Mutating a nanobody against the nitrogen fixation protein NifT

The target is bacterial NifT: MANIIISQAADGGLTFYMPKKDLEEKVQSLEYTQAEKWGGELKLASGQSYYIDPIIKPQLPKSLRARRMD

The starting nanobody, numbered sequentially along its chain: ELQLVESGGGLVQAGGSLTVSCAASGRTSSIYRMGWSRQAPGKERELVAGIFVGGLTHYADTVKGRFTISRDNAKNTLYLQMNSLKPEDTAMYYCAARVYDRGGYPVRYWGQGTQVTVSG

Modelled complex:
């Protein structure tokens, strides 16, 4: 599990930030984007994926727990 | 464009406190996150603390409980309150700001840094 912060980019997309590594990337895709179901597989532009247990869509920026997907 | 100017560095004894500041000017409305990083001689630059628009903060483990980041949005000024300073905190402290470019990609701007030296 990793602590991450998800924020809204100016183009309406998402930005992924991992404070422990000072790593910031644009999110390429998120599996669930609905108001009542938000999260699932998060793919980064680098090709790395993370999983966020689905939740009601939060206000961004939001600190979240995510599991690295190998 | 966007300019960042740090100030407030100096010499302080171990156990002491110091506040460093970063004044942002130019296109400040596009900033979504600001932060402090530091670089000691012979070491790589490391993240110290960050603050998002809206107030969400994060800290390096080495400074948690001792340092507090804050931002005065009216003055476009970022602060780092450093308490219980140790000789290991000696470094050049750099202000950074993150903005989104036209494509929504994060872009980082750096200040020139302010020196903090902890003796004792």
């Amino acid at each position: 599990m990793a602590n991450i912060i998800i924020s809204q980019a100016a183009d309406g997309g998402l930005t992924f930030y991992m404070p422990k590594k000072d790593l910031e990337e644009k999110v390429q895709s998120l599996e669930y984007t609905q108001a009542e179901k938000w999260g699932g597989e998060l793919k980064l532009a680098s090709g790395q994926s993370y999983y966020i247990d689905p939740i009601i869509k939060p206000q961004l920026p939001k600190s979240l727990r995510a599991r690295r997907m190998d | 464009e966007l300019q960042l100017v740090e100030s407030g560095g100096g010499l302080v004894q171990a156990g002491g406190s110091l506040t460093v500041s970063c004044a942002a000017s130019g296109r400040t409305s596009s900033i979504y996150r600001m932060g402090w990083s530091r670089q000691a001689p012979g070491k790589e630059r490391e993240l110290v603390a960050g603050i998002f628009v809206g107030g969400l903060t994060h800290y390096a483990d080495t400074v948690k409980g001792r340092f507090t980041i804050s931002r005065d949005n009216a003055k476009n000024t970022l602060y780092l309150q450093m308490n219980s300073l140790k000789p290991e905190d000696t470094a050049m402290y750099y202000c950074a700001a993150r903005v989104y470019d036209r494509g929504g990609y994060p872009v980082r701007y750096w200040g020139q840094g302010t020196q903090v030296t902890v003796s004792g």

Every structure and every verdict on binding here comes from computation rather than experiment.

Step 1. Mutating the nanobody's arginine 33 to phenylalanine, tyrosine 105 to phenylalanine and arginine 108 to tyrosine ranks far lower, so the starting design remains the parent sequence. In the parent, Arg33 in CDR1 lies against target Tyr17 and forms a salt bridge with target Glu24. In CDR3, Tyr105 rests on target Lys26 and Arg108 pairs with target Asp22. The variant cannot be placed reliably on NifT. Removing two positive charges beside an acidic patch is a plausible cause, but no single mutation can be blamed.

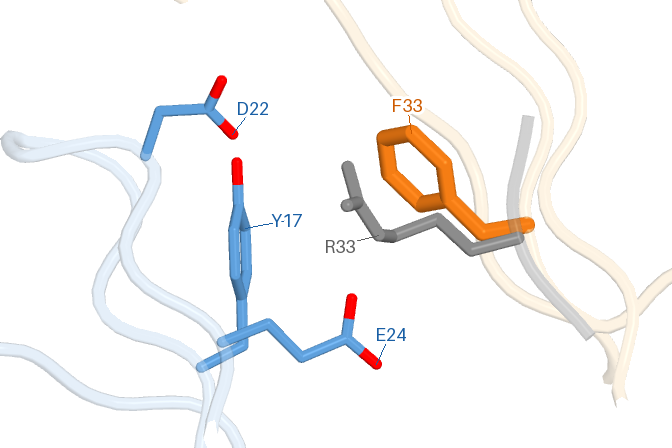
Arginine 33 to phenylalanine, with the old side chain in gray, the new one in orange and target Tyr17, Asp22 and Glu24 in blue. In every panel, a dashed line is a polar contact in that particular model; some don't hold up in repeat predictions, and the text doesn't count them.

Step 2. Phenylalanine 52 to tryptophan is predicted to weaken binding greatly and is dropped. Phe52 sits in CDR2 and covers a hydrophobic spot formed by target Ile5 and Pro61. With tryptophan, no convincing complex emerges. The side chain is still aromatic, so the likely trouble is the size or shape of its double ring.

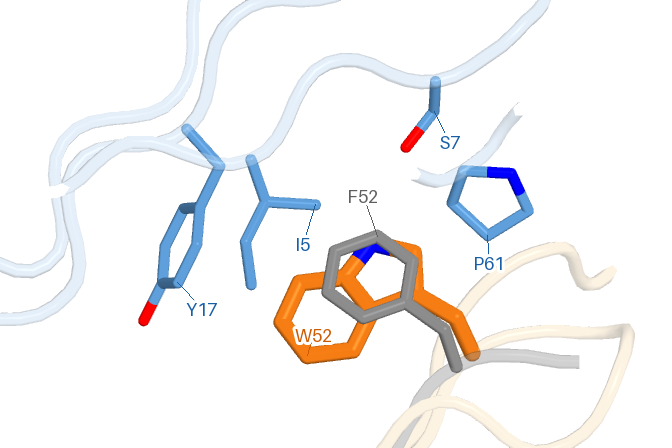
Phenylalanine 52 to tryptophan, with target Ile5, Ser7, Tyr17 and Pro61.

Step 3. Phenylalanine 52 to threonine also ranks far below the parent sequence. The binding mode again becomes uncertain. Threonine is short and partly polar, and probably cannot cover target Ile5 and Pro61 as a flat ring does. Together with step 2, this suggests a narrow size preference.

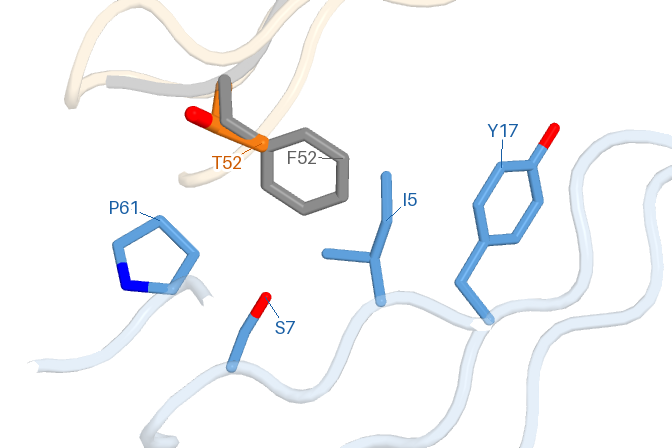
Phenylalanine 52 to threonine, near target Ile5, Ser7, Tyr17 and Pro61.

Step 4. Glycine 104 to arginine leaves the ranking about where it was and is not kept. Gly104 in CDR3 only grazes target Ala9, Asp11 and Lys26. You might expect an arginine to reach that aspartate, but it makes no lasting contact with the target. A nearby opposite charge does not guarantee a salt bridge.

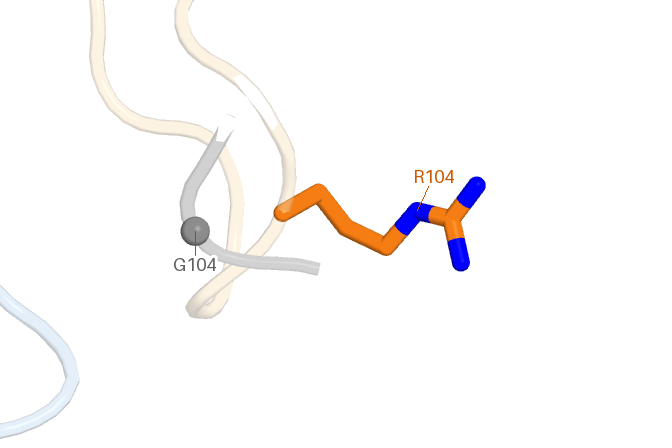
Glycine 104 to arginine, with the old nanobody overlaid on the new pose and no target residue close enough to draw.

Step 5. Phenylalanine 52 to tyrosine, together with glycine 104 to leucine, ranks higher and becomes the parent sequence. Tyr52 covers target Ile5 and Pro61 just as phenylalanine did, preserving the six-membered ring, while Leu104 only brushes target Asp11 and Lys26. The contacts change too little to explain the gain, and neither mutation is tested alone.

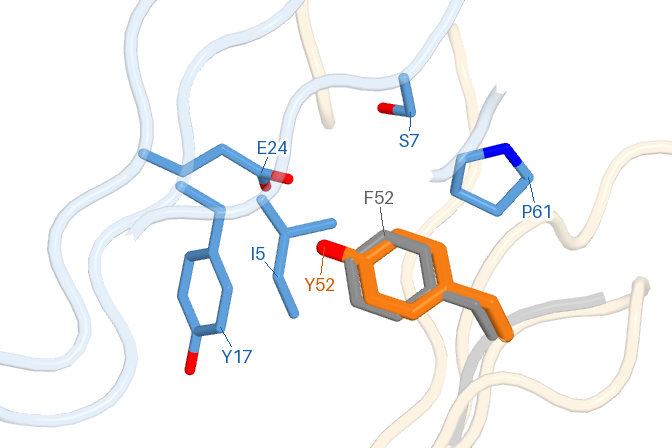
Phenylalanine 52 to tyrosine, among target Ile5, Ser7, Tyr17, Glu24 and Pro61.

Step 6. With glycine 54 to asparagine, predicted binding is essentially unchanged, and the parent stays. Gly54 in CDR2 has no stable partner, whereas Asn54 leans on target Pro61 and hydrogen bonds to its backbone. The added contact brings no clear benefit here, perhaps because taking water away from the amide offsets it.

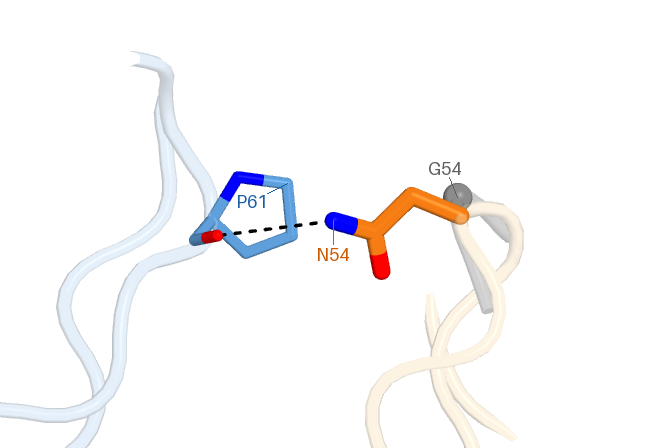
Glycine 54 to asparagine, beside target Pro61.

Step 7. Tyrosine 32 to asparagine plus arginine 108 to tyrosine is predicted to weaken binding, so neither is kept. Tyr32 in CDR1 lies against target Glu24 and hydrogen bonds to it, while the shorter Asn32 holds no steady contact. Tyr108 gives up the salt bridge to target Asp22 for a glancing touch on Glu24. Both mutations remove interactions with the acidic patch, and either could account for the drop.

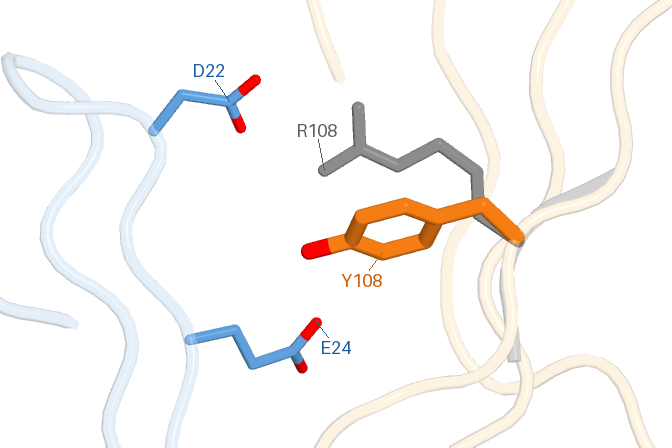
Arginine 108 to tyrosine, with target Asp22 and Glu24.

Step 8. The pairing of leucine 56 to asparagine with tyrosine 100 to phenylalanine ranks far lower and is discarded. In the parent, Leu56 in CDR2 nestles against target Ile5, Pro61 and Lys62, and Tyr100 in CDR3 rests on target Ala9 while hydrogen bonding to Thr15. The variant has no dependable docked structure. It makes a hydrophobic contact residue polar and also deletes a hydrogen-bonding hydroxyl, so both mutations may contribute.

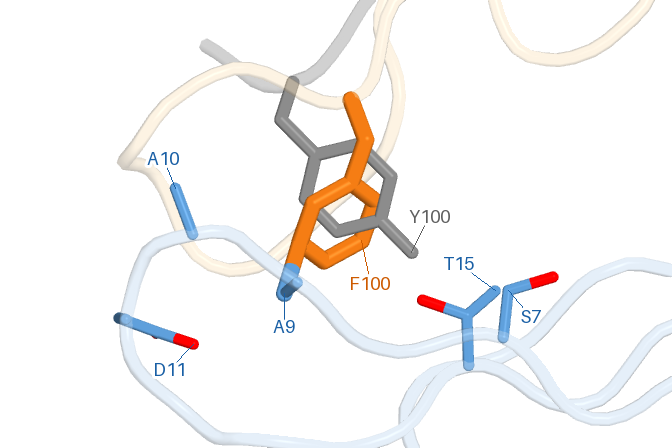
Tyrosine 100 to phenylalanine, with target Ser7, Ala9, Ala10, Asp11 and Thr15.

Step 9. Predicted binding weakens sharply with arginine 33 to tyrosine and leucine 56 to aspartate, and the parent is retained. Arg33 normally lies along target Tyr17, hydrogen bonds to it and pairs with Glu24. Tyrosine cannot supply that charge, and aspartate would put a carboxylate against the nonpolar target Ile5 and Pro61. Either mismatch could explain why the complex is no longer well defined.

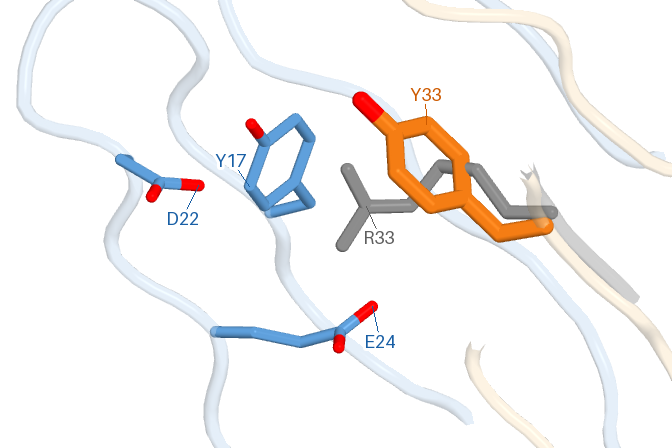
Arginine 33 to tyrosine, overlaid on the earlier design's pose, with target Tyr17, Asp22 and Glu24.

Step 10. Combining arginine 33 to tyrosine, tyrosine 52 to lysine and histidine 58 to alanine ranks far lower, and none is carried forward. His58 in CDR2 spans target Ile5, Tyr17 and Pro19, a surface that alanine is probably too small to cover. The variant also lacks the ring at 52 and the charge facing target Glu24. It settles into no trustworthy pose, and the three effects cannot be separated.

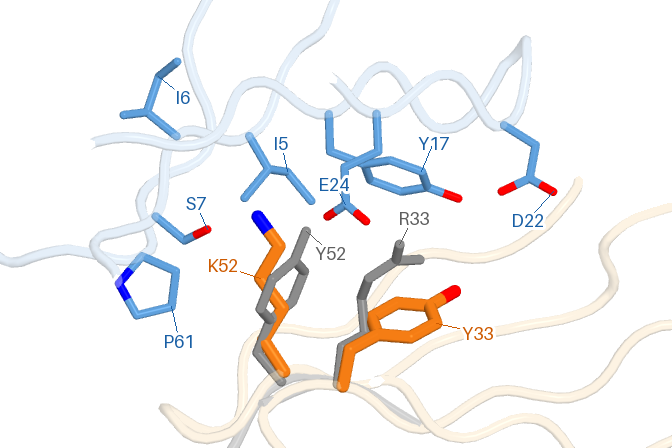
Tyrosine 52 to lysine and arginine 33 to tyrosine, overlaid on the earlier design's pose, with target residues including Ile5, Tyr17, Glu24 and Pro61.

Step 11. Arginine 33 to glutamate, leucine 56 to phenylalanine and arginine 98 to leucine together fall far below the parent sequence and are dropped. Both Arg33 and the CDR3 residue Arg98 form salt bridges with target Glu24. Removing both and adding a negative charge probably turns attraction into repulsion, and Phe56 may fit poorly where leucine sat. Without a reliable model of this complex, both ideas remain inferences.

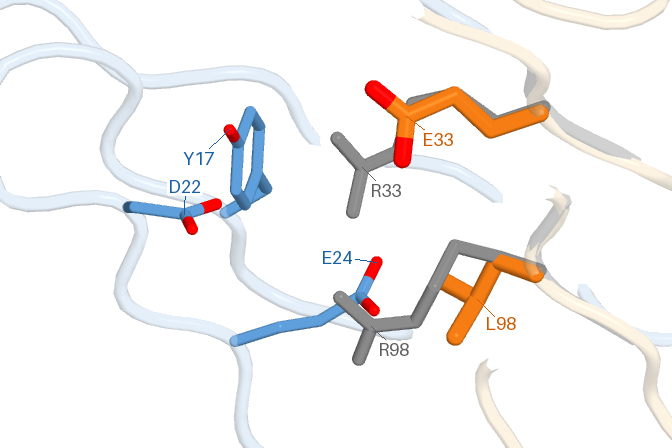
Arginine 33 to glutamate and arginine 98 to leucine, overlaid on the earlier design's pose, with target Tyr17, Asp22 and Glu24.

Step 12. Tyrosine 100 to isoleucine ranks lower and is not kept. Ile100 still sits against target Ala9, but the hydrogen bond to target Thr15 is gone. This single mutation suggests that hydrophobic contact does only part of the job here, and that a polar group, a flat ring or both also matter.

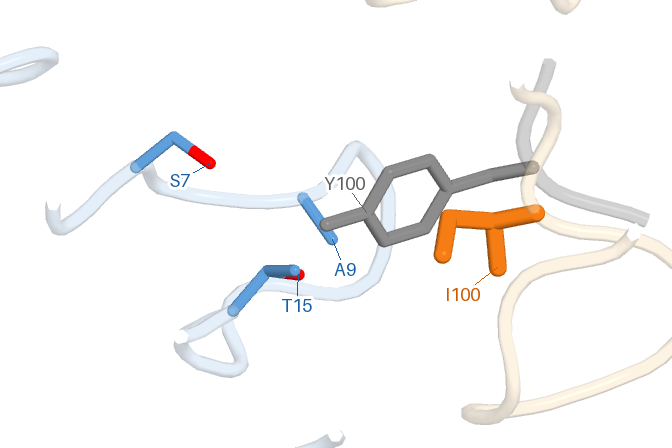
Tyrosine 100 to isoleucine, near target Ser7, Ala9 and Thr15.

Step 13. Changing tyrosine 32 to isoleucine, arginine 33 to isoleucine and arginine 108 to leucine is predicted to weaken binding severely, so the parent stands. The original side chains provide a hydrogen bond and salt bridges to the target's Asp22 and Glu24 patch. Their aliphatic replacements can offer neither, which probably explains why no clear binding mode remains.

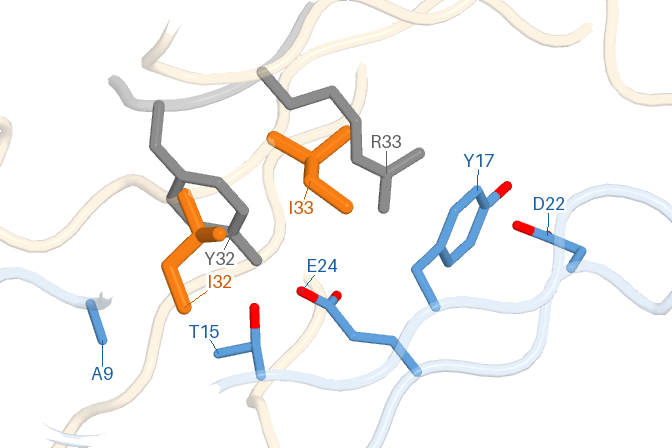
Arginine 33 to isoleucine and tyrosine 32 to isoleucine, with target Ala9, Thr15, Tyr17, Asp22 and Glu24.

Step 14. Proline 106 to leucine with arginine 108 to glycine ranks about level with the parent and is not adopted. Pro106 in CDR3 only skims target Glu24, whereas Leu106 presses against it. Gly108 loses the salt bridge to target Asp22. Either that bridge is worth little or the leucine makes up for it.

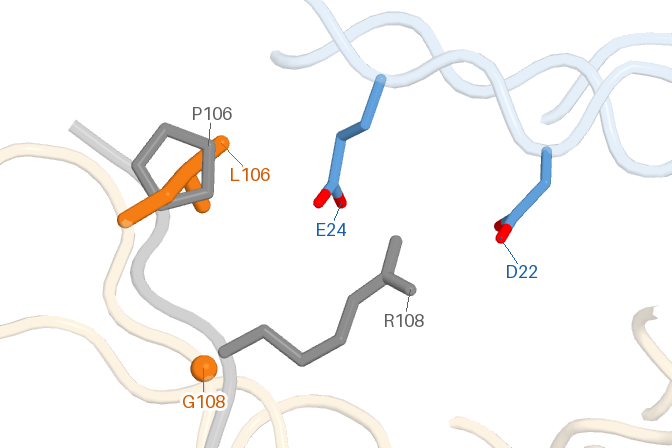
Proline 106 to leucine and arginine 108 to glycine, beside target Asp22 and Glu24.

Step 15. Glycine 54 to asparagine, arginine 98 to alanine and leucine 104 to glycine together rank far higher, giving a new parent sequence. Asn54 again rests on target Pro61 and hydrogen bonds to its backbone. Ala98 gives up the salt bridge and scarcely reaches target Glu24, and Gly104 makes only light contacts. Elsewhere CDR3 gains ground: Tyr100 meets target Gln8, Pro106 meets target Thr15, and Gly103 forms a backbone hydrogen bond with target Lys26. Since Asn54 alone was neutral in step 6, smaller side chains at 98, 104 or both may let the loop settle closer, although the credit belongs to the combination.

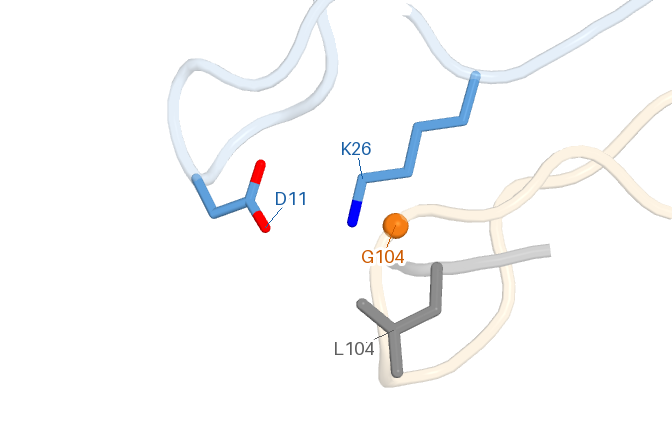
Leucine 104 to glycine, with target Asp11 and Lys26.

Step 16. Tyrosine 100 to histidine is predicted to strengthen binding and is kept. In the current parent, Tyr100 hydrogen bonds to target Ser7 and lies against Gln8 and Ala9. His100 keeps the contact with target Ala9 and hydrogen bonds to Thr15 instead. A smaller ring that still offers a polar group may suit the loop's new contacts better.

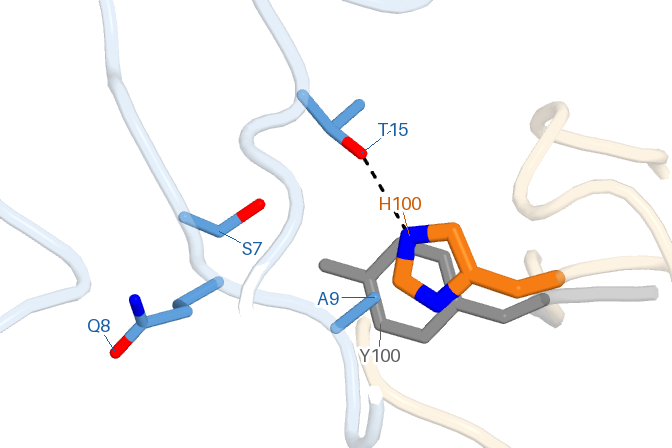
Tyrosine 100 to histidine, with target Ser7, Gln8, Ala9 and Thr15.

The best design overall is the one from step 16, which ranks far above the start and has a confidently predicted interface. It differs from the start by Tyr52, Asn54, Ala98 and His100.

Its sequence is: ELQLVESGGGLVQAGGSLTVSCAASGRTSSIYRMGWSRQAPGKERELVAGIYVNGLTHYADTVKGRFTISRDNAKNTLYLQMNSLKPEDTAMYYCAAAVHDRGGYPVRYWGQGTQVTVSG

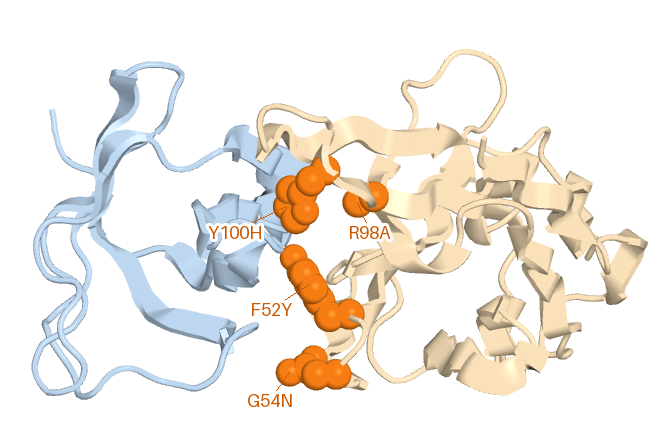
The whole final complex, with the target in pale blue, the nanobody in pale orange and side chains that differ from the start as orange spheres.

Against the target's hydrophobic surface around Ile5 and Pro61, the predictions favor a six-membered aromatic ring at nanobody position 52, and disfavor both tryptophan and threonine. Leu56 and His58 extend that cover in the best design, though they are only ever replaced alongside other mutations. Asn54 reaches the backbone of target Pro61, and the untested framework residue Leu47 lies on target Pro19 and Asp22.

At the target's acidic Asp22 and Glu24, the predictions favor positive charge and hydrogen bond donors, supplied by the nanobody's Arg33, Tyr32 and Arg108. Every variant lacking Arg33 ranks far lower, always with other mutations present, so avoid making this group broadly hydrophobic or acidic. Not every salt bridge is needed, however: Arg108 is lost in a neutral variant, and the best design does without Arg98.

In CDR3, the predictions favor a hydrogen-bonding ring at position 100, near target Ala9 and Thr15, with histidine ranking above tyrosine in the final background and isoleucine below tyrosine in an earlier one. They also favor small residues at 98 and 104 in combination with Asn54, an arrangement in which Gly103, Tyr105 and Pro106 all engage target Lys26.